Engineer: The target, an SCP domain-containing protein, presents a strand edge with open backbone hydrogen-bonding groups, flanked by aromatic, polar and charged side chains. A binder has to repay the cost of stripping water from that mixed surface.

The target sequence is: MLTSSSSLAKFNTELLGLTNAERRKAGLPPLQLSAELSQAAQLHAEDMVRNGFFSHTGSDGSKISDRAKAAGYLYSYVGENIAAGYSTPAQTIRQWMGSTGHRRNILKPQYQEIGFGYVSDPSSPYRHYWVQVFGSPR

The starting 70-residue minibinder is: QPQVVLTKKNARILGELAAQAGVPIALDSAYNADDEDDDDDEDKRPVYVNFETKEDMEEMMRLLREYLAQ

The predicted pose of the binder on its target:
Amino acid sequence: MLTSSSSLAKFNTELLGLTNAERRKAGLPPLQLSAELSQAAQLHAEDMVRNGFFSHTGSDGSKISDRAKAAGYLYSYVGENIAAGYSTPAQTIRQWMGSTGHRRNILKPQYQEIGFGYVSDPSSPYRHYWVQVFGSPR
Amino acid sequence: QPQVVLTKKNARILGELAAQAGVPIALDSAYNADDEDDDDDEDKRPVYVNFETKEDMEEMMRLLREYLAQ
Repeated sequence: MLTSSSSLAKFNTELLGLTNAERRKAGLPPLQLSAELSQAAQLHAEDMVRNGFFSHTGSDGSKISDRAKAAGYLYSYVGENIAAGYSTPAQTIRQWMGSTGHRRNILKPQYQEIGFGYVSDPSSPYRHYWVQVFGSPR
Repeated sequence: QPQVVLTKKNARILGELAAQAGVPIALDSAYNADDEDDDDDEDKRPVYVNFETKEDMEEMMRLLREYLAQ
């Protein structure tokens, strides 16, 4: 059973607040939520669950740059953090901040916008799938 | 938290072994495509695997090595 739209909206608000709290601690401006980046992120989370994989490459061979363009986001820079198996937004952000590569994305000064995707499916290998997509507009 | 870094292929195998053993794990990965010449080899991009205990990590890594040695 996939996550409802109301659960997604609640998690997007919490994830944005947690991400921007980390950026504020580092002296960076907050990221703004992008509907286009969230569409790219959500479709990728759904793809991973539907097609049973964990990767930045979509089942159709797409990279995050392709998915952002397909969602209508014209970018200078994009990046992506993904996770599977953590059960809450707070745990997920905490774990990403504990990893140099994920922290680098969260704290990149050039990013201005962000989108989130989340799926909960008890029949999937890890149940909880999280996607965080960062962007700088053109 | 106890963690190992694996390729995409080996993280998938470890995930299957952990499910069979009833050992909880979580995965994460980061991708930064911030230039126009993006020639990353996704199969070698690190996947971080997180365990609840060091003992689980050590046992699962032992099982992975045994599997790969076949």

Analyst: Nothing here is measured; every structure and every effect on binding is a model's prediction. The binder's second strand runs along that edge, pairing with the backbone of target Glu80, Ile82 and Ala84, then leads into an acidic loop. Each round mutates the parent, the best binder so far.

Engineer: Binder Tyr31, in that strand, rests against target His56 and Ile64, while loop residue Asp34 touches target Tyr77 and forms a salt bridge with Lys108. What is the net effect of Y31N+D34M?

Analyst: A large predicted loss in binding. Asn31 keeps the backbone bonds but loses Ile64, and Met34 cannot form the salt bridge. Either could be responsible.

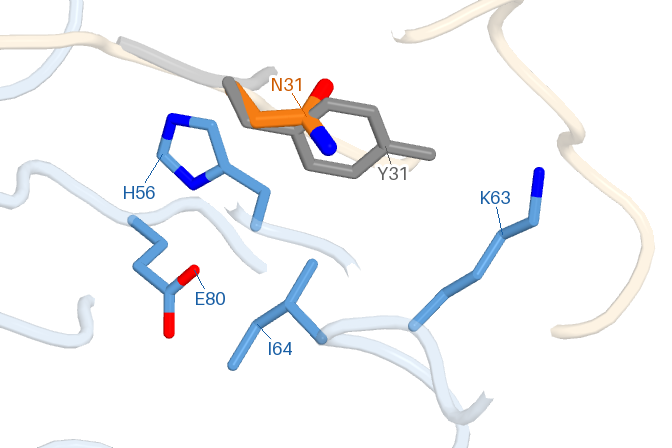
Y31N is shown with the old side chain gray, the new one orange, and target His56, Lys63, Ile64 and Glu80 blue. In every panel, a dashed line is a polar contact in that particular model; a bond that most other predictions lack is treated as absent in the text.

Engineer: Binder Lys8, in the first helix, touches target Ser55. Tell me plainly whether K8E+Y31H helps or harms binding.

Analyst: Neither, in the model, so the parent stays. Glu8 hydrogen-bonds to Ser55, while His31 keeps target His56 but loses Ile64. That suggests the Ile64 contact is dispensable.

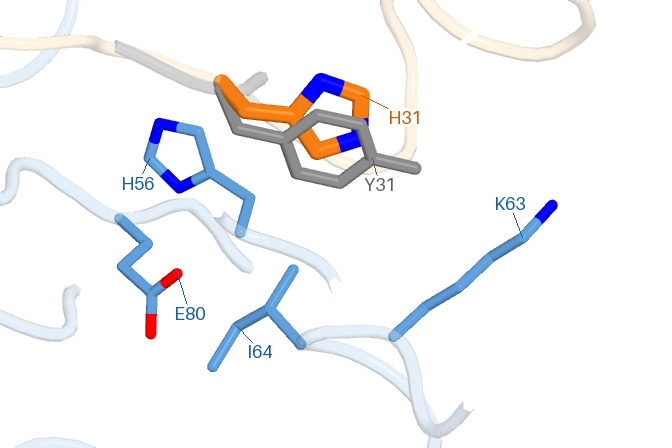
Y31H is shown with target His56, Lys63, Ile64 and Glu80.

Engineer: Binder Ile25, just before the second strand, leans on target Tyr126. Could I25V+Y31A boost binding?

Analyst: No, predicted binding falls sharply. The model cannot place this binder reliably, so there are no contacts to interpret. Removing the ring at 31 is a plausible cause, though both side chains shrink.

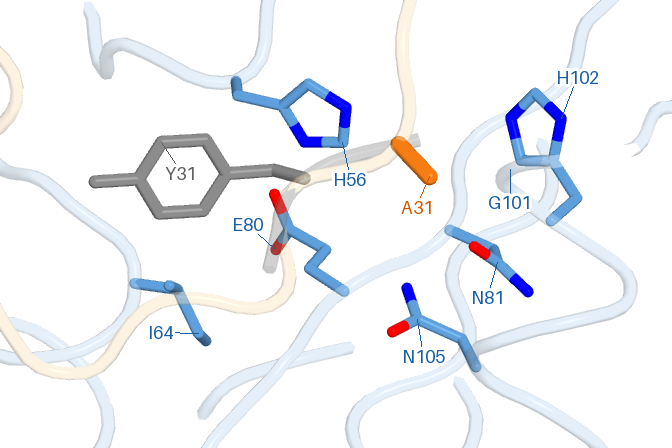
Y31A is shown with target residues including His56, Ile64 and Glu80.

Engineer: Binder Asp39, in the loop, has no steady partner, and Tyr48, in the third strand, lies against target His102. Where does D39E+Y48E land relative to the parent?

Analyst: Above it in predicted binding, and both mutations carry forward. Glu48 hydrogen-bonds to target Ser99, while Glu39 only grazes target Lys63. The new bond may explain the gain, but neither mutation is tested alone.

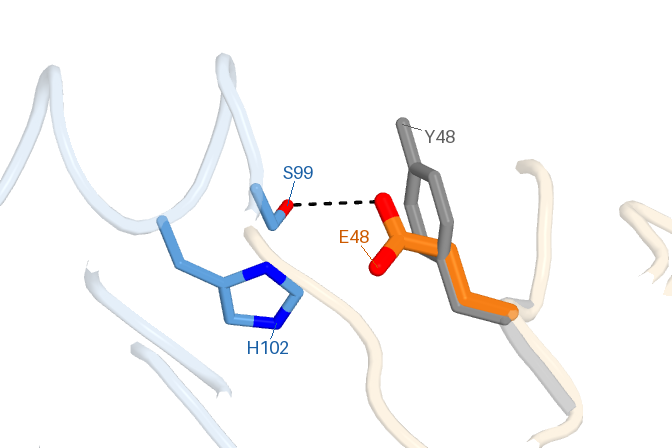
Y48E is shown with target Ser99 and His102.

Engineer: In the second strand, binder Asp28 now hydrogen-bonds to target Tyr86 and Trp96. In the loop, binder Asn32 bonds to target Gly101 and Asn105. Does D28N+N32F gain or lose affinity?

Analyst: It loses predicted affinity. Asn28 drops the Trp96 bond, and Phe32 touches its neighbours without hydrogen-bonding. Covering polar groups without satisfying them may be the cost.

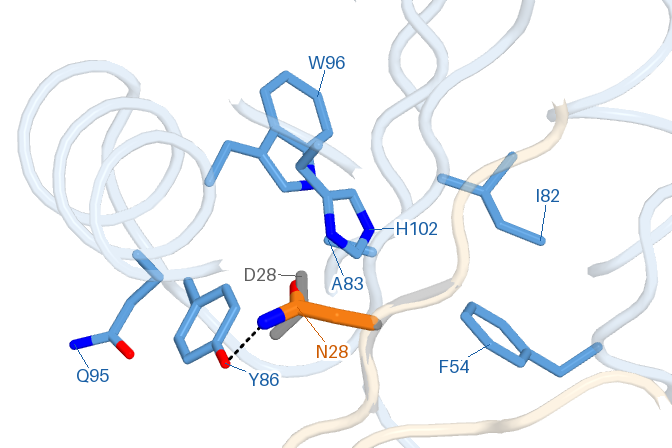
D28N is shown with target residues including Tyr86, Trp96 and His102.

Engineer: Binder Leu27, in the second strand, nestles against target Phe54 and Tyr126, and loop residue Asp40 brushes target Lys63. Will L27S+D40E let the binder engage more strongly?

Analyst: No, less strongly, by prediction. Ser27 retains the same neighbours, and Glu40 has no steady partner. A small hydroxyl probably covers those aromatic rings less well than leucine does.

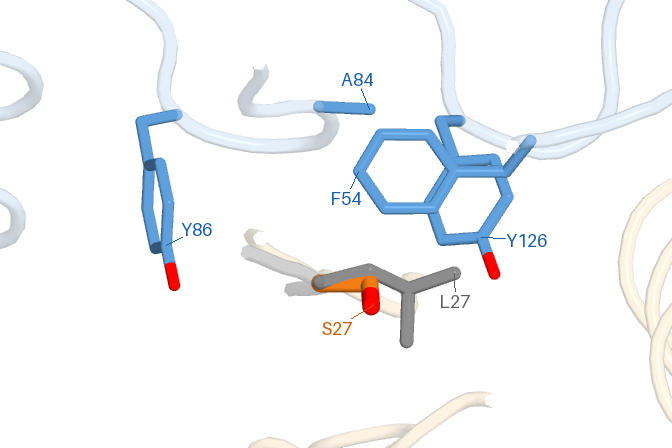
L27S is shown with target Phe54, Ala84, Tyr86 and Tyr126.

Engineer: Binder Asp38, in the loop, makes no lasting contact, unlike the hydrogen-bonded Asp28. What is the net effect of D28V+D38E?

Analyst: No net effect is predicted, and the parent stays. Val28 sits against target Ala83, Trp96 and His102, while Glu38 remains free. Nonpolar contact seems able to replace the aspartate's hydrogen bonds.

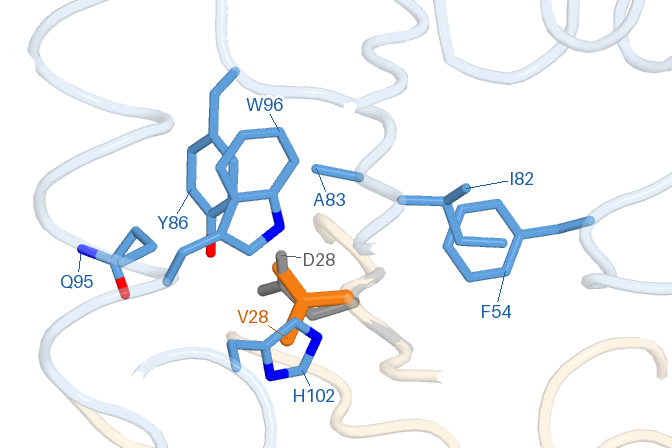
D28V is shown with target residues including Ala83, Trp96 and His102.

Engineer: L27T+D28N changes the binder's leucine beside target Phe54 and its aspartate beside target Tyr86. Does it help or harm?

Analyst: It harms predicted binding badly. The binder shifts, and Asn28 bonds to neither Tyr86 nor Trp96. Thr27 keeps leucine's partners, but weakening adjacent positions together may unsettle the strand.

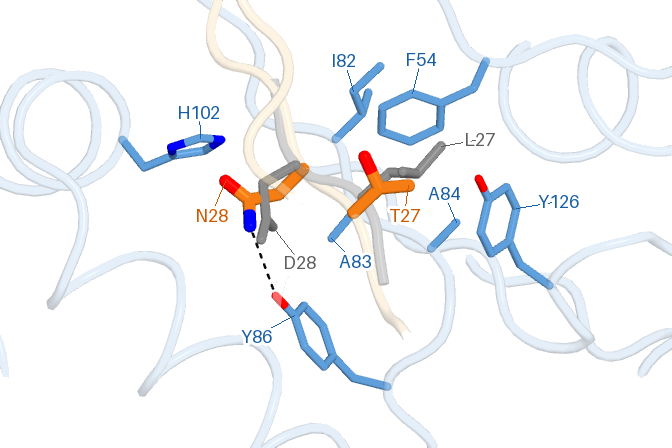
L27T+D28N is shown with target residues including Phe54, Tyr86, His102 and Tyr126.

Engineer: In the binder's loop, Ala33 touches target Tyr77, and Asp34 now pairs with target Arg104 and Lys108. Could A33L+D34I boost binding?

Analyst: No, a large drop is expected. Leu33 gains a backbone bond to target Val78, and Ile34 meets target Tyr77, Lys108, Gln110 and Tyr111. Those contacts apparently fail to make up for the lost salt bridges.

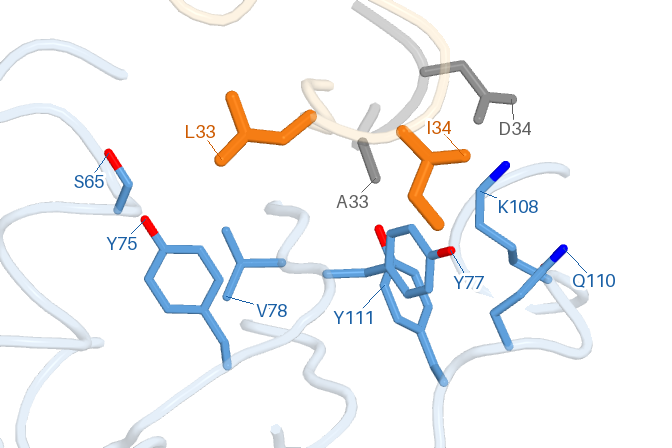
A33L+D34I is shown with target residues including Tyr77, Val78, Lys108 and Tyr111.

Engineer: Further along the loop, binder Glu42 hydrogen-bonds to target Ser55 and the His56 backbone, while binder Asp40 skims target Lys63. Where does D40N+E42Y land?

Analyst: On par with the parent in the model, so it is not kept. Tyr42 bonds to the backbone of target His56 and Ile64, and Asn40 has no steady contact. One set of interactions may simply replace another.

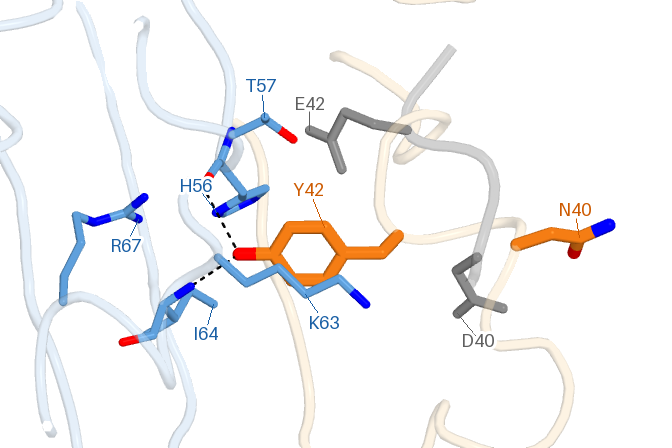
D40N+E42Y is shown with target His56, Thr57, Lys63, Ile64 and Arg67, the old binder overlaid on the new pose.

Engineer: Binder Asp28 still bonds to target Tyr86 and Trp96, and binder Ala33 touches target Tyr77. Does D28M+A33P gain or lose affinity?

Analyst: It gains predicted affinity and becomes the parent. Met28 lies against target Tyr86, Gln95, Trp96 and His102, and Pro33 meets target Val78. Flexible methionine probably suits this aromatic hollow, though proline may also help by stiffening the loop.

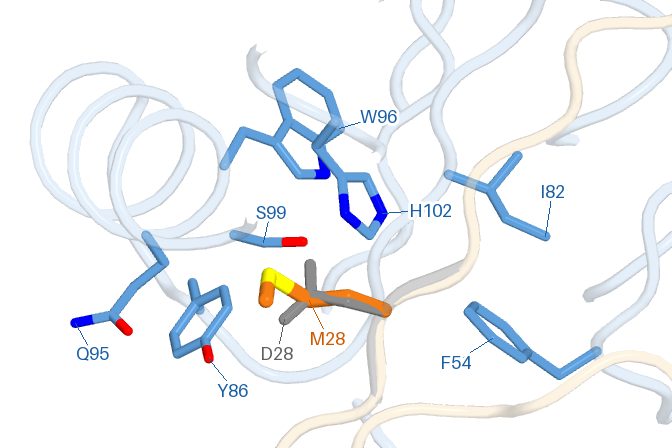
D28M is shown with target residues including Tyr86, Gln95, Trp96 and His102.

Engineer: With binder Met28 in that hollow and Leu27 against target Phe54 and Tyr126, will L27T+M28N strengthen engagement?

Analyst: No, modelled binding is far weaker. Asn28 bonds to target Tyr86 but loses Gln95, while Thr27 keeps the same neighbours. Both smaller, polar side chains probably bury less nonpolar surface.

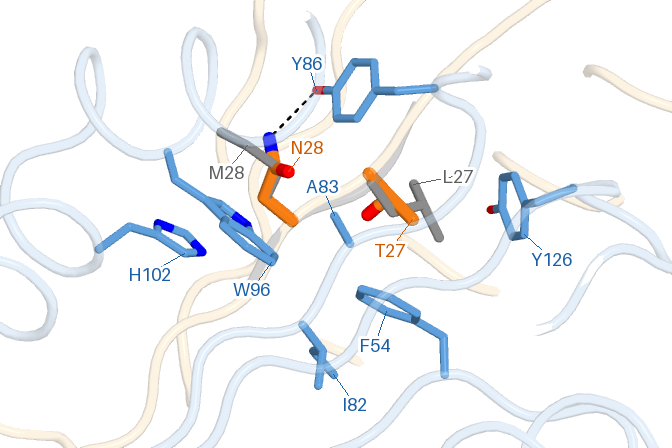
L27T+M28N is shown with target residues including Phe54, Tyr86, Trp96 and Tyr126.

Engineer: M28D+E42L returns aspartate to the hollow and replaces the binder glutamate bonded to target Ser55 and His56. What is the net effect?

Analyst: A large computed loss. Asp28 recovers its bonds to target Tyr86 and Trp96 but lacks methionine's reach, and Leu42 touches target His56 and Lys63 without hydrogen bonds. Both changes may contribute.

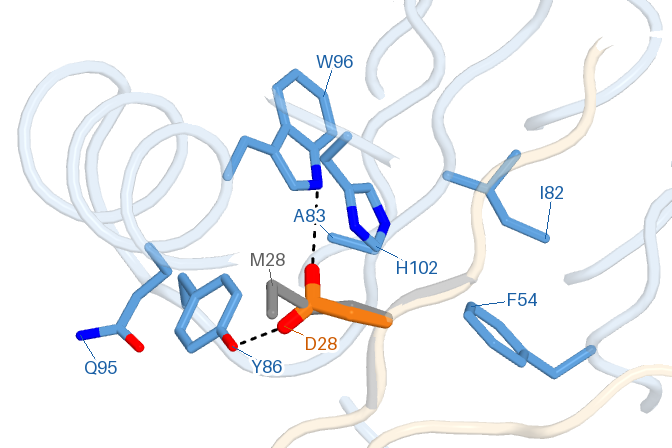
M28D is shown with target residues including Tyr86, Gln95, Trp96 and His102.

Engineer: In the binder's loop, Asn32 bonds to target Asn105, and Asp35 forms a salt bridge with target Arg104. Does N32H+D35Q help or harm?

Analyst: It harms predicted binding. His32 keeps the Asn105 bond and adds one to target Gly101, but Gln35 disengages. The lost charge may matter, although binder Asp34 takes over pairing with Arg104, so the contacts explain this only partly.

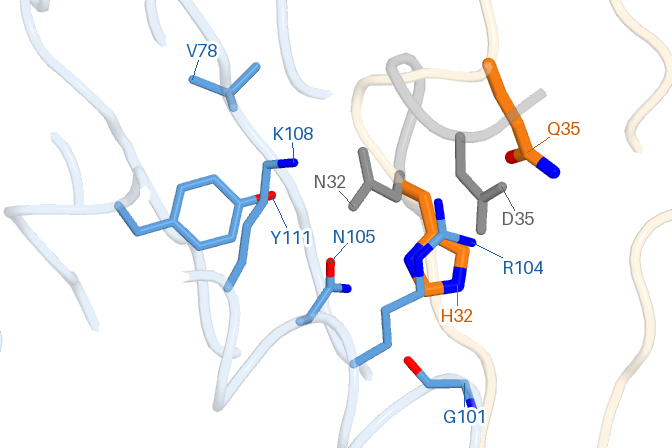
N32H+D35Q is shown with target residues including Gly101, Arg104 and Asn105.

Engineer: Binder loop residues Glu36 and Asp40 have no steady target partners in this parent. Could E36P+D40P boost binding?

Analyst: Yes, the model expects a boost, and this becomes the parent. Neither proline holds the target, so contacts do not explain the gain. Proline restricts the backbone, which might lower the cost of ordering the loop.

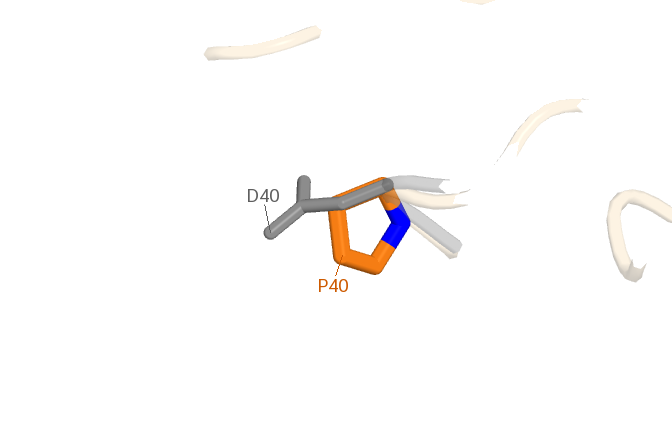
D40P is shown with no target residue near enough to draw.

Engineer: Binder Met28 occupies the aromatic hollow, and binder Glu48 bonds to target Ser99. Where does M28N+E48F land?

Analyst: Below the parent in predicted binding. Asn28 touches only target Ala83 and His102, and Phe48 trades the Ser99 bond for contact with His102. Poorer filling and the lost bond are both plausible causes.

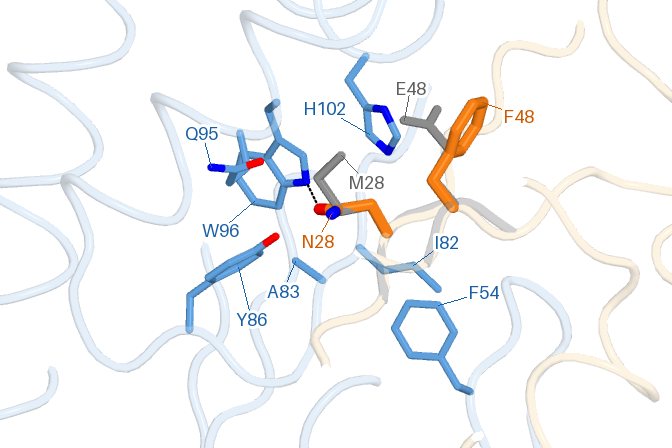
M28N+E48F is shown with target residues including Ala83, Tyr86, Trp96 and His102.

Engineer: M28N+N32G replaces that methionine along with the binder asparagine bonded to target Asn105. Does it gain or lose affinity?

Analyst: It loses a great deal of predicted affinity. Asn28 bonds to target Trp96 but misses Gln95, and Gly32 makes only glancing contacts. Glycine may also loosen the loop.

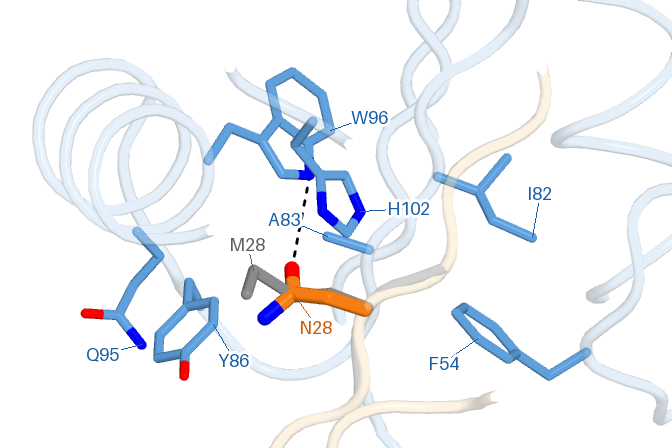
M28N is shown with target residues including Tyr86, Gln95, Trp96 and His102.

Engineer: Binder Ile25 still touches target Tyr126, and binder Tyr31 meets target His56 and Ile64. Will I25L+Y31H engage the target more strongly?

Analyst: No, about as strongly in the model, so the parent stays. Leu25 keeps Tyr126, and His31 keeps His56 and the backbone bonds. Again, a smaller ring seems sufficient.

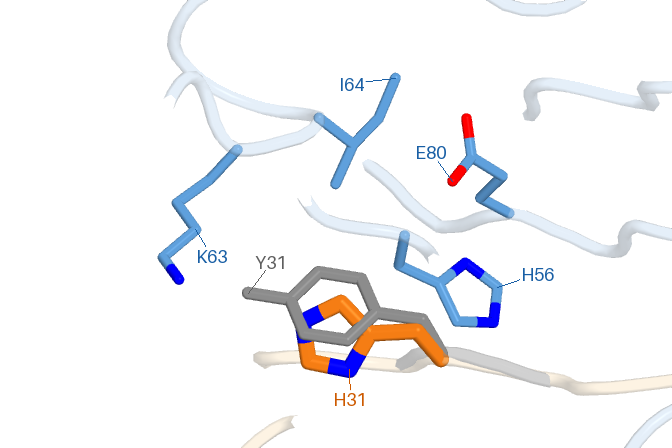
Y31H is shown beside target His56, Lys63, Ile64 and Glu80.

Engineer: Binder Ser29, mid-strand, sits among target Phe54, His56 and Ile82 and hydrogen-bonds to His56. Binder Asp37, in the loop, grazes target Arg104. What is the net effect of S29H+D37E?

Analyst: A predicted net loss. His29 preserves the backbone bonds but loses the side-chain bond to His56, while Glu37 still only brushes Arg104. This spot probably favors serine's small hydroxyl.

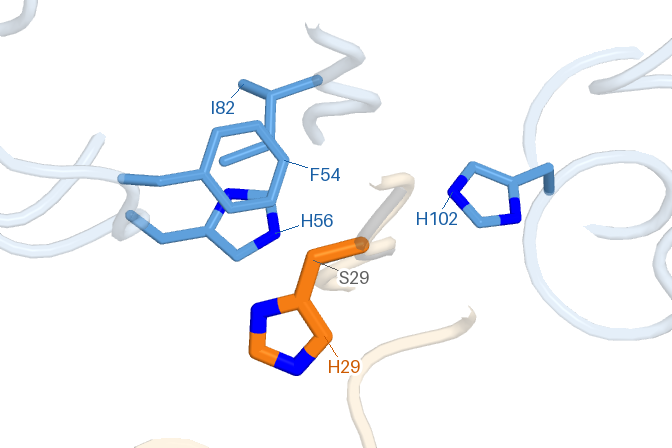
S29H is shown with target Phe54, His56, Ile82 and His102.

Engineer: Which design is best overall?

Analyst: The one carrying D28M+A33P+E36P+D39E+D40P+Y48E. Its predicted binding is far better than the starting design's, and its interface is modelled with confidence.

Its sequence is: QPQVVLTKKNARILGELAAQAGVPIALMSAYNPDDPDDEPDEDKRPVEVNFETKEDMEEMMRLLREYLAQ

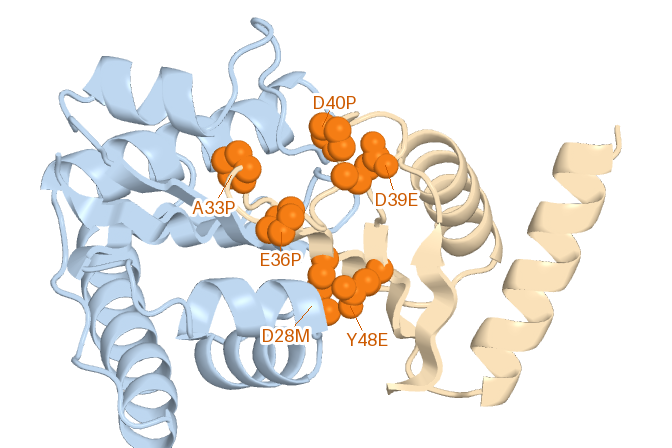
The whole final complex is shown with the target pale blue, the binder pale orange, and side chains that differ from the start as orange spheres.

Engineer: What does this target want from a binder?

Analyst: The predictions favor a strand paired with the target's edge, with binder positions 27 to 31 carrying the interface. They favor leucine at 27 against target Phe54 and Tyr126, methionine at 28 in the aromatic hollow, and serine at 29 beside target His56. Position 31 appears to need a ring, either tyrosine or histidine.

Around that core, they favor asparagine at binder position 32, acids at 34 and 35 near target Arg104 and Lys108, prolines at 33, 36 and 40, and glutamate at 48 reaching target Ser99. They argue against small polar residues at 27, asparagine at 28, alanine or asparagine at 31, and removing the charge at 34 or 35. Because the mutations come in pairs, each single-position preference remains an inference.